Engineer: The target is a plasmid stabilization protein from Asticcacaulis.

Target sequence: MMVFITRQALADLEDIADFIAQDSPVQAVRFALELKGFCLGLGDRPRGYAQIEGLGEFRRAPYGNYSVFYRLAGADLRISRILHSARLVNADILTD

Starting nanobody sequence: EVQLVESGGGLVQAGGSLRLSCVASGITFRSFIMAWYRQPPGNERDWVATITRRYTAYADSVKGRFTVSRDNAKNTLYLQMNSLEPEDTATYYCWDFRDDIWGQGTLVTVSS

Predicted complex (target, then binder):
């Protein structure tokens, strides 16, 4: 499946990088690139992660301390948000 | 379509300075993460410097000599290169995180 990273999800990646960069800017960019690559790889197994109970069509793929939220939209896999795993999530924060 | 165009390369004597520019052409966009890489003749592309929204990082070999900066109003990334050494001879590329795109490069030659 083709993976589409939304504008908000790209901003989430840059925010994650900025948070990590307080300690190490080199590690921040490396992690952000690895996480972006993980997102792009979800297209190989689109249904590899279960739908989230109570959150409609959204699925959650864990990566380290972060959660990648995505849905299947026709022929595309859409990355909606990338948030810290401790963050409380509802439909409003996932909906574009 | 977004393209990155580097400029400012040339021939310089060891100990000299150059300032490289990378201009994003086409539709204006904002990326908070951009980087400079360099490819020495006959070698692989090496990381040089990165800028994020609030931070910068440098390869050990250029730390203290090179400074990365940006002007968001002009969509331009800069690399100020001071105290140049023959080992800095390379084609310099700028890179953008959001689109994962590269410029065509600008050649820097440092003579001994």

Analyst: All structures and binding effects discussed here are computed predictions, not measurements.

Engineer: Numbering sequentially along each chain, what does mutating the binder's threonine 28 to glutamate do to binding?

Analyst: Binding is predicted to stay about the same. Neither side chain at this CDR1 position holds a steady contact with the target, so the added charge apparently has little to act on. The starting design remains the baseline.

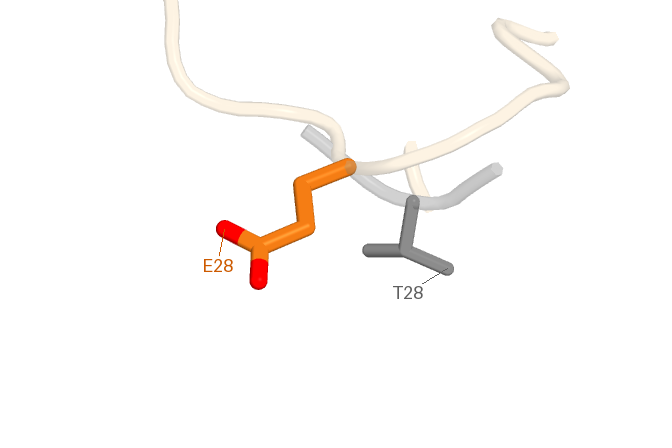
Threonine 28 to glutamate, with no target residue near enough to draw; close-ups show the old side chain in gray, the new in orange and target residues in blue. Throughout, dashed lines are the polar contacts of just the one model drawn; the text counts only contacts that most of the models share.

Engineer: Is complex formation favoured or disfavoured by arginine 98 to phenylalanine in CDR3?

Analyst: Disfavoured, in the prediction. Arg98 lies against the target's Glu14, forms a salt bridge with it and makes a backbone hydrogen bond to Lys36. Phenylalanine trades these for contact with the target's Arg7 and Leu10, which seems poor compensation for the charge pair. The baseline stays.

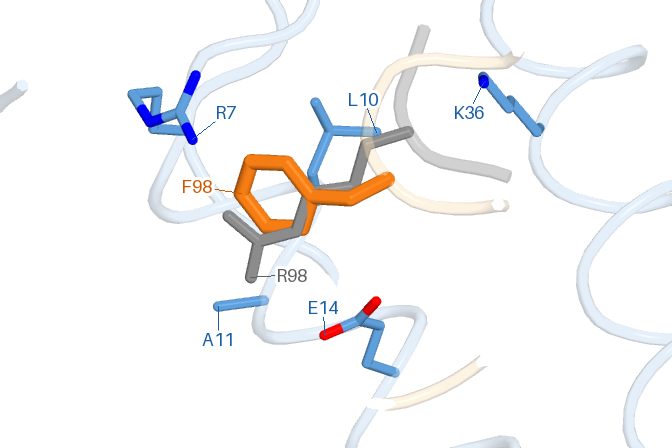
Arginine 98 to phenylalanine, with target Arg7, Leu10, Glu14 and Lys36.

Engineer: Tell me if arginine 98 to glutamate compromises binding.

Analyst: Yes, predicted binding suffers badly. Glu98 pairs with the target's Arg7 and touches Leu10, but loses the links to Glu14 and Lys36. The binder's Ser31 and Phe32 also lose their hydrogen bonds to Glu14, and its Tyr55 leaves the target's Gln22. A negative charge near Glu14 probably unsettles that region, so the mutation is dropped.

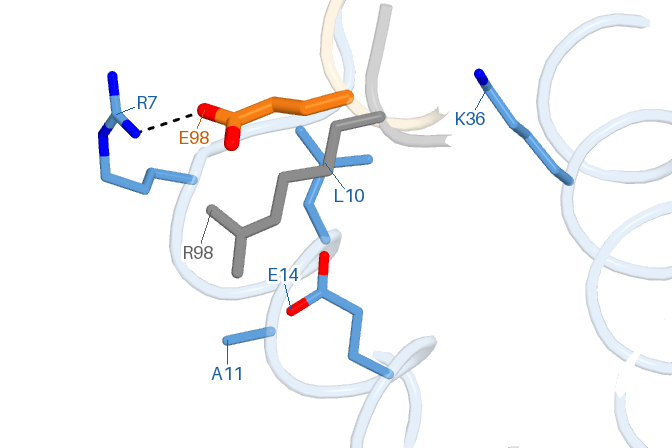
Arginine 98 to glutamate, with target Arg7, Leu10, Glu14 and Lys36.

Engineer: Evaluate phenylalanine 97 to tyrosine against the baseline.

Analyst: It probably underperforms, so Phe97 stays. This CDR3 ring nestles among the target's Leu13, Glu14, Ala32, Leu33 and Lys36, with a backbone hydrogen bond to Lys36. Tyrosine keeps most of that and adds a hydrogen bond to the backbone of Ala32, but loses Glu14. The largely nonpolar site may accommodate a hydroxyl poorly, even with a partner for it.

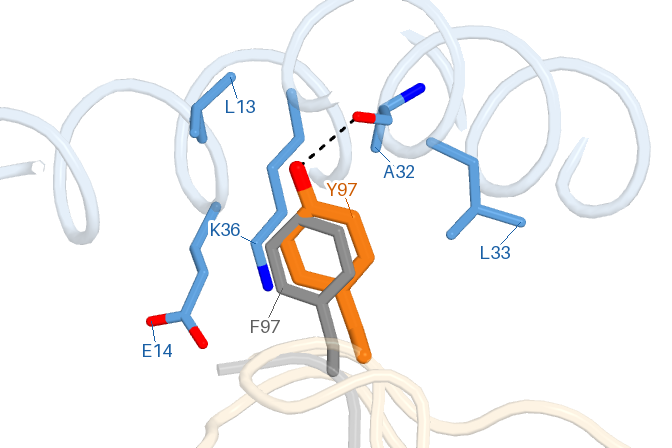
Phenylalanine 97 to tyrosine, with target Leu13, Glu14, Ala32, Leu33 and Lys36.

Engineer: True or false: threonine 52 to leucine in CDR2 makes the nanobody a weaker binder.

Analyst: False, it is predicted to bind more strongly. Threonine's hydrogen bond to the target's Asp18 gives way to leucine resting on Ala17, while contact with the target's Val26 passes from the binder's Trp47 to its Ala57. Covering a nonpolar patch of helix seems worth more than that hydrogen bond. This mutant becomes the baseline.

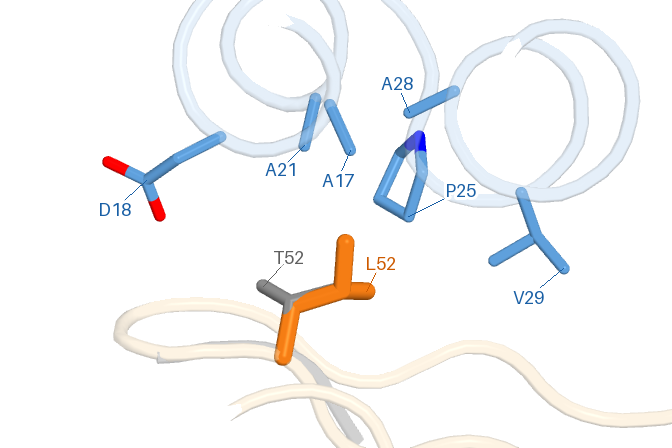
Threonine 52 to leucine, with target Ala17, Asp18, Ala21 and Val29.

Engineer: Does combining arginine 53 to lysine with phenylalanine 97 to aspartate sacrifice binding strength?

Analyst: Yes, a great deal in the model, and neither is kept. In CDR2, Lys53 preserves the salt bridge to the target's Asp15 and touches Asp18. Asp97 exchanges all the ring's contacts for a salt bridge to the target's Lys36. The binder's Phe32 and Ile33 reach toward that vacated site, and CDR1 loses its hold on Glu14. Losing the ring is the likelier cause, though the mutations aren't separated.

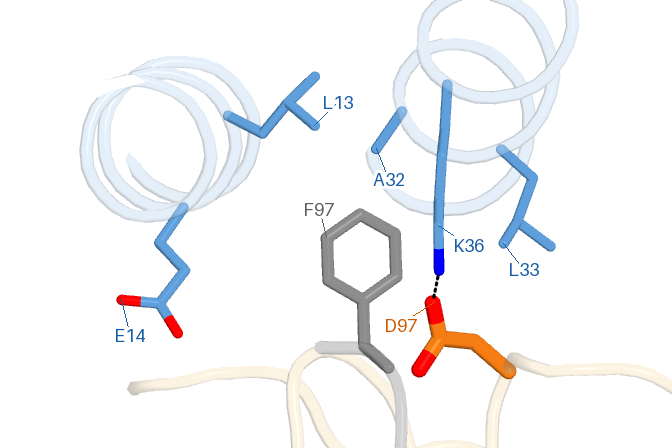
Phenylalanine 97 to aspartate, with target Leu13, Glu14, Ala32, Leu33 and Lys36.

Engineer: What consequence does tyrosine 55 to phenylalanine have?

Analyst: Predicted binding becomes stronger. This CDR2 ring stays on the target's Ala21 and Gln22 but exchanges Pro25 for Asp18, and the binder's Arg54 also settles against Asp18. Removing the hydroxyl may let the ring and its loop sit more snugly on the helix. Phe55 joins Leu52 in the baseline.

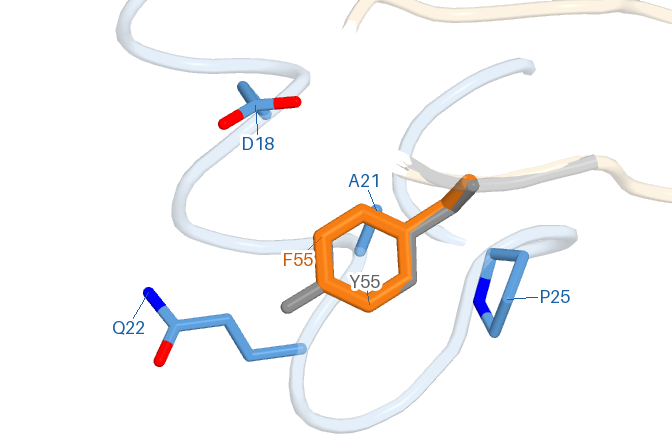
Tyrosine 55 to phenylalanine, with target Asp18, Ala21, Gln22 and Pro25.

Engineer: Does phenylalanine 55 to leucine favour or disfavour the complex?

Analyst: It strongly disfavours the modelled complex, so Phe55 stays. Of the ring's target partners, Asp18, Ala21 and Gln22, leucine retains only Ala21. The binder's Arg54 loses its salt bridge and backbone hydrogen bond to Asp18, and its Ala57 leaves Val26. Being hydrophobic seems insufficient here; a broad, flat ring may be what supports the loop.

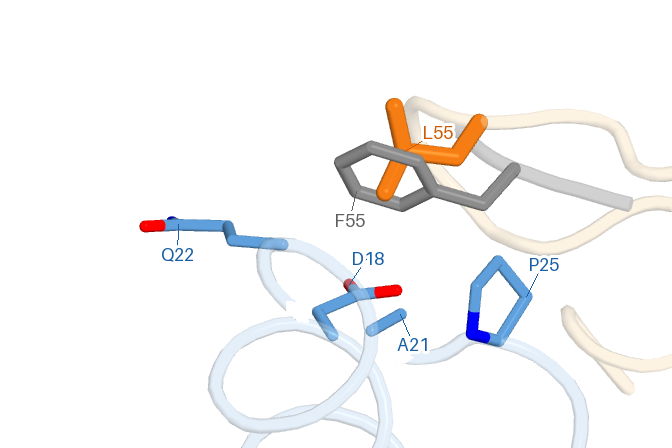
Phenylalanine 55 to leucine, with target Asp18, Ala21, Gln22 and Pro25.

Engineer: Tell me whether leucine 52 to proline, together with phenylalanine 97 to tyrosine, compromises binding.

Analyst: Yes, severely in the prediction, and the pair is dropped. No reliable docked arrangement emerges, so new contacts can't explain it. Tyr97 was already unfavourable alone, and proline could distort CDR2 while removing leucine's contact with the target's Ala17, but that is conjecture.

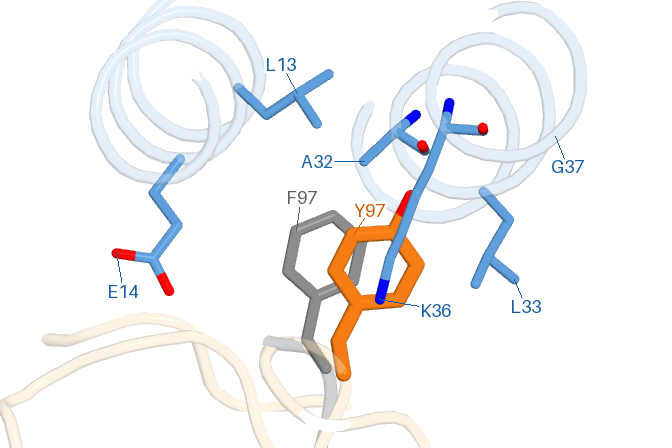
Phenylalanine 97 to tyrosine, with the mutant overlaid on the earlier design's pose beside target Leu13, Ala32, Leu33 and Lys36.

Engineer: How does arginine 53 to phenylalanine compare with the baseline?

Analyst: It probably falls short, and Arg53 stays. In this baseline, arginine forms salt bridges with the target's Asp15 and Asp18, whereas phenylalanine only leans on Asp18. The binder's Arg54 gains contact with Gln22, but its Phe55 loses Asp18 and its Arg98 loses the backbone bond to Lys36. This acidic stretch of the target appears to prefer a positive partner.

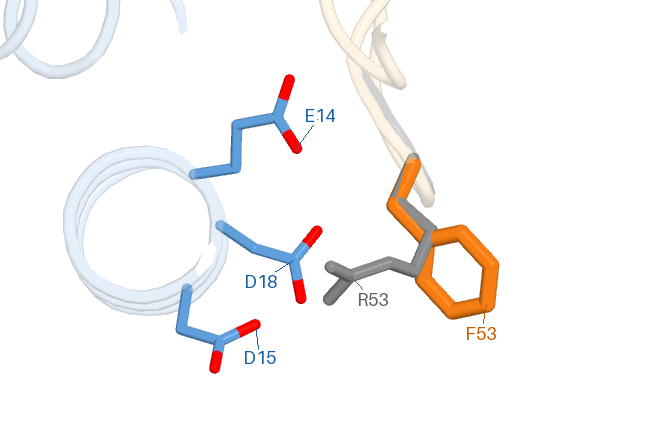
Arginine 53 to phenylalanine, with target Glu14, Asp15 and Asp18.

Engineer: True or false: phenylalanine 32 to tyrosine plus threonine 50 to tyrosine weakens binding.

Analyst: False, predicted binding strengthens, and both enter the baseline. In CDR1, Tyr32 keeps phenylalanine's contact and backbone hydrogen bond with the target's Glu14. In CDR2, Tyr50 spans the target's Val26 and Val29, where threonine reached only Val29. The binder's Ile33 and Leu52 gain Val29, and framework Trp47 takes Val26 back from Ala57. Better coverage of the valines is a plausible explanation, but neither mutation is isolated.

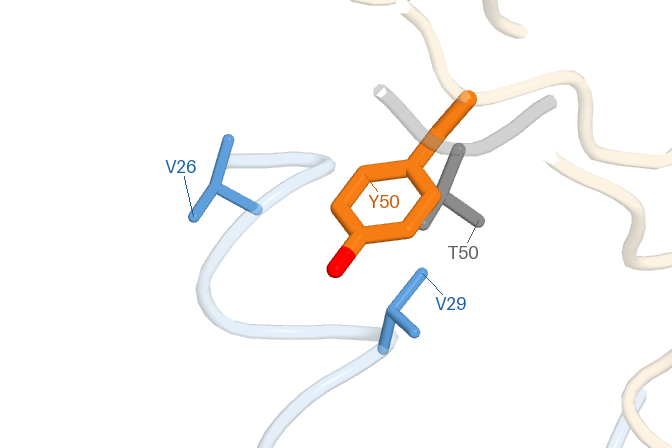
Threonine 50 to tyrosine, with target Val26 and Val29.

Engineer: Is binding strength sacrificed by tyrosine 50 to phenylalanine with arginine 98 to tyrosine?

Analyst: Yes, the predicted loss is large, so the baseline holds. Phe50 keeps the target's Val29 but loses Val26. Tyr98 retains the baseline's contacts with Leu10 and Lys36 but gives up Glu14, salt bridge included. The binder's Ile33 and Phe97 lose Glu14 too, and its Arg30 comes near the target's like-charged Arg7. Either mutation could contribute.

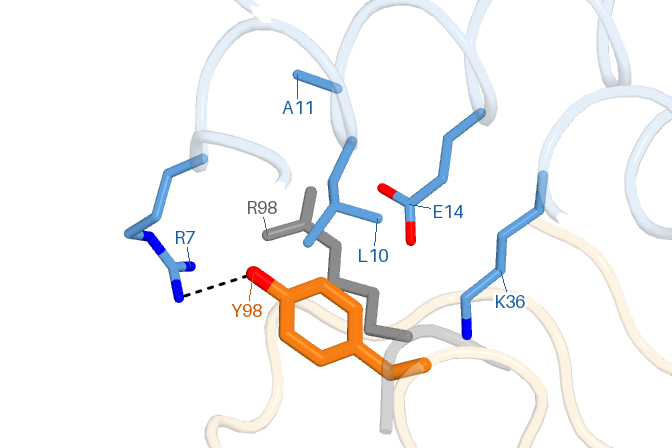
Arginine 98 to tyrosine, with target Arg7, Leu10, Glu14 and Lys36.

Engineer: What happens when threonine 28 to glutamate accompanies arginine 98 to tyrosine?

Analyst: Predicted binding becomes much weaker, and both are discarded. Thr28 only grazes the target's Arg7, and Glu28 has no steady partner. Tyr98 again loses Glu14, while the binder's Arg30 approaches Arg7. Backbone hydrogen bonds from the binder's Ile33 to Glu14 and Arg54 to Asp18 also disappear. Since Glu28 made little difference on the starting design, Tyr98 is the likelier cause.

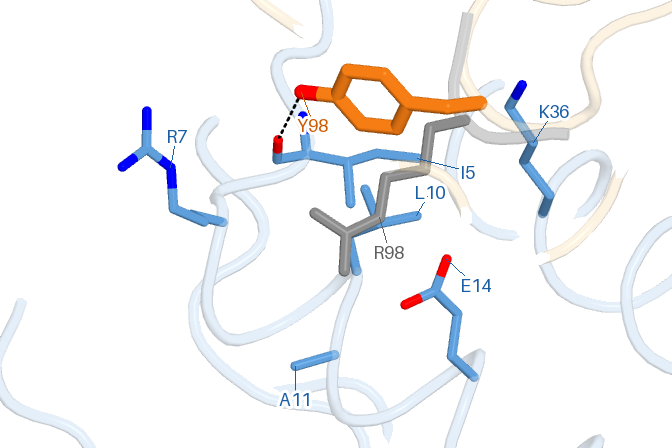
Arginine 98 to tyrosine in this mutant, with target Ile5, Arg7, Leu10, Glu14 and Lys36.

Engineer: Is complex formation helped or hindered by leucine 52 to arginine?

Analyst: Greatly hindered, according to the prediction, so Leu52 stays. Arginine forms salt bridges with the target's Glu14, Asp15 and Asp18 and a hydrogen bond to Glu14's backbone, but abandons Ala17 and Val29. The binder's Ser31 and Tyr32 lose their hydrogen bonds to Glu14, and its Ile33 leaves Val29. The new charge pairs seem to come at the expense of nonpolar packing and CDR1's existing bonds.

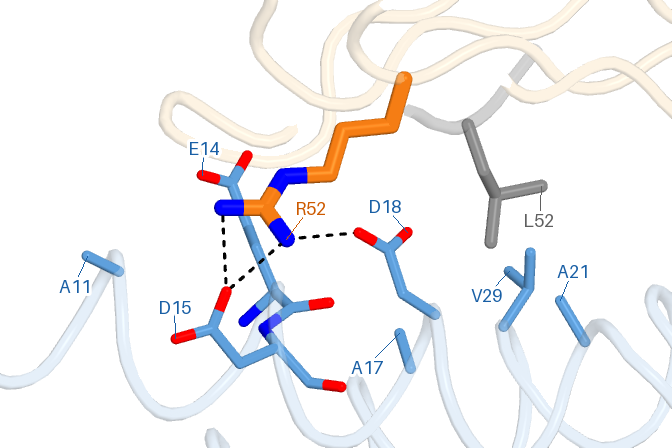
Leucine 52 to arginine, with target Glu14, Asp15, Ala17, Asp18 and Val29.

Engineer: Tell me if tyrosine 32 to histidine harms binding.

Analyst: No, predicted binding is about the same, and the baseline keeps Tyr32. Histidine only brushes the target's Glu14, lacking tyrosine's close contact and backbone hydrogen bond. The binder's Ser31 also loses its bond to Glu14, while its Arg53 gains contact with Asp18. The contacts don't readily explain why these losses cost so little.

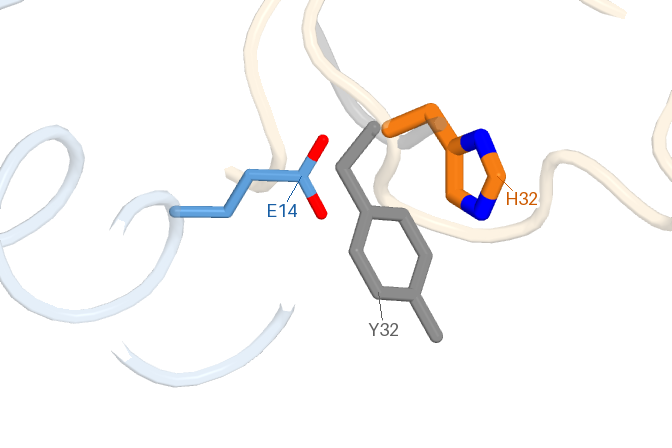
Tyrosine 32 to histidine, with target Glu14.

Engineer: Evaluate isoleucine 33 to lysine combined with leucine 52 to tyrosine.

Analyst: The mutant probably performs far below the baseline and isn't kept. Its placement on the target is too uncertain to assign contacts. In the baseline, CDR1's Ile33 touches the target's Glu14 and Val29, and Leu52 touches Ala17 and Val29. Added charge and bulk might both suit that patch poorly, but their effects can't be separated.

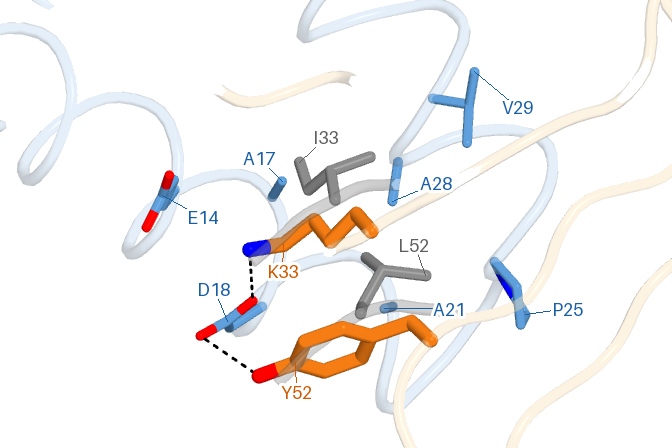
Isoleucine 33 to lysine and leucine 52 to tyrosine, with target Glu14, Ala17, Asp18 and Val29.

Engineer: True or false: phenylalanine 97 to leucine gives a weaker binder.

Analyst: True, much weaker in the prediction, so Phe97 stays. Leucine keeps the target's Leu33 and the backbone bond to Lys36, but no longer reaches Leu13, Glu14 or Ala32. The binder's Arg98 nears the like-charged Arg7, its Ile33 loses the backbone bond to Glu14, and its Arg54 loosens from Asp18. Leucine probably underfills a site that steadies the wider interface.

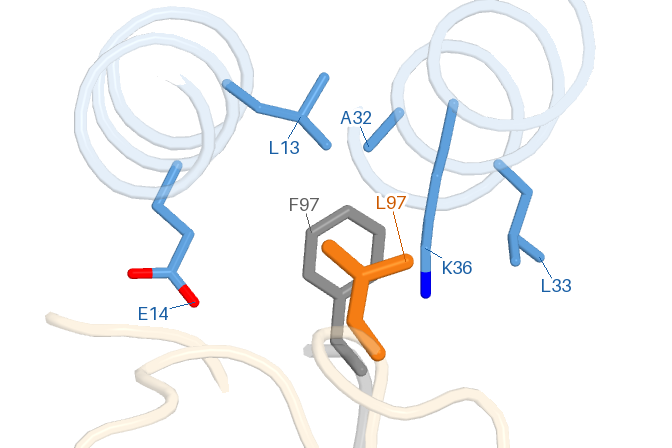
Phenylalanine 97 to leucine, with target Leu13, Glu14, Ala32, Leu33 and Lys36.

Engineer: Does arginine 98 to histidine cost binding strength?

Analyst: Yes, predicted strength falls, and Arg98 stays. Histidine preserves contact with the target's Leu10 and the backbone bond to Lys36, but loses Glu14. Shorter and mostly uncharged at neutral pH, it presumably can't replace the salt bridge, which every substitute tried here loses.

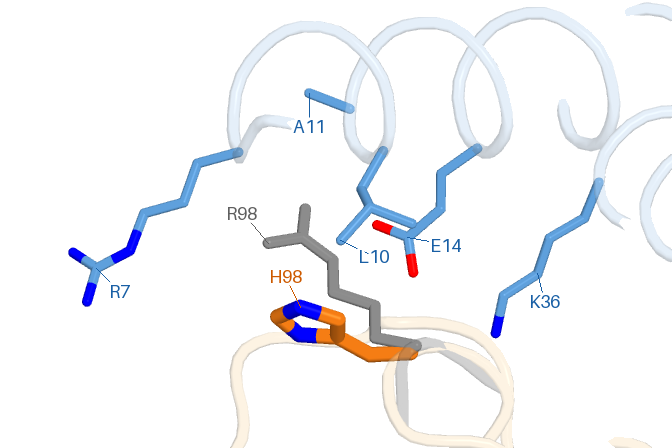
Arginine 98 to histidine, with target Arg7, Leu10, Glu14 and Lys36.

Engineer: Which design comes out best overall?

Analyst: The baseline carrying phenylalanine 32 to tyrosine, threonine 50 to tyrosine, threonine 52 to leucine and tyrosine 55 to phenylalanine. It is predicted to bind far better than the start, with a confidently modelled interface.

Final sequence: EVQLVESGGGLVQAGGSLRLSCVASGITFRSYIMAWYRQPPGNERDWVAYILRRFTAYADSVKGRFTVSRDNAKNTLYLQMNSLEPEDTATYYCWDFRDDIWGQGTLVTVSS

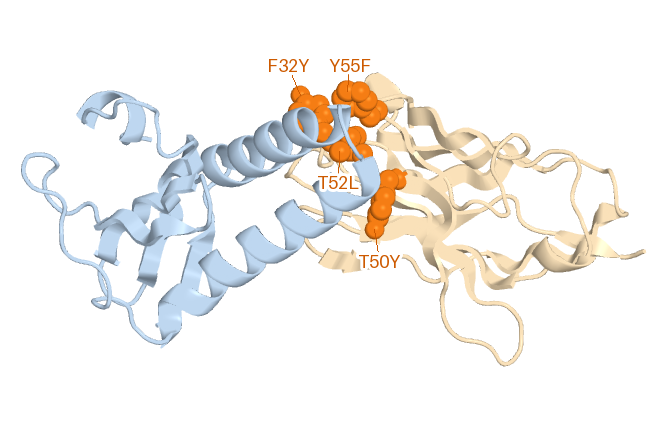
The whole final complex, with the target pale blue, the binder pale orange and side chains that differ from the start as orange spheres.

Engineer: What does this target want from a binder?

Analyst: The predictions favour nonpolar coverage of its helical face, with positive charges meeting its acidic residues. In CDR3, they favour phenylalanine at 97, among the target's Leu13, Ala32, Leu33 and Lys36, and arginine at 98, paired with Glu14. The binder's Ser31, Tyr32 and Ile33 also hold Glu14, although position 32 tolerates histidine.

In CDR2, they favour leucine at 52 over the target's Ala17 and Val29, phenylalanine at 55 along Asp18, Ala21 and Gln22, and the arginines at 53 and 54 facing Asp15 and Asp18. The binder's Tyr50, supported only as part of a pair, covers the target's Val26 and Val29 alongside Trp47, Ile33 and Trp95.

The predictions argue against swapping the ring at binder position 55 or 97 for leucine, adding a hydroxyl to either ring, putting arginine at 52, or removing the positive charge at 53 or 98. A new salt bridge or hydrogen bond is no sure gain when it displaces contacts that already fit.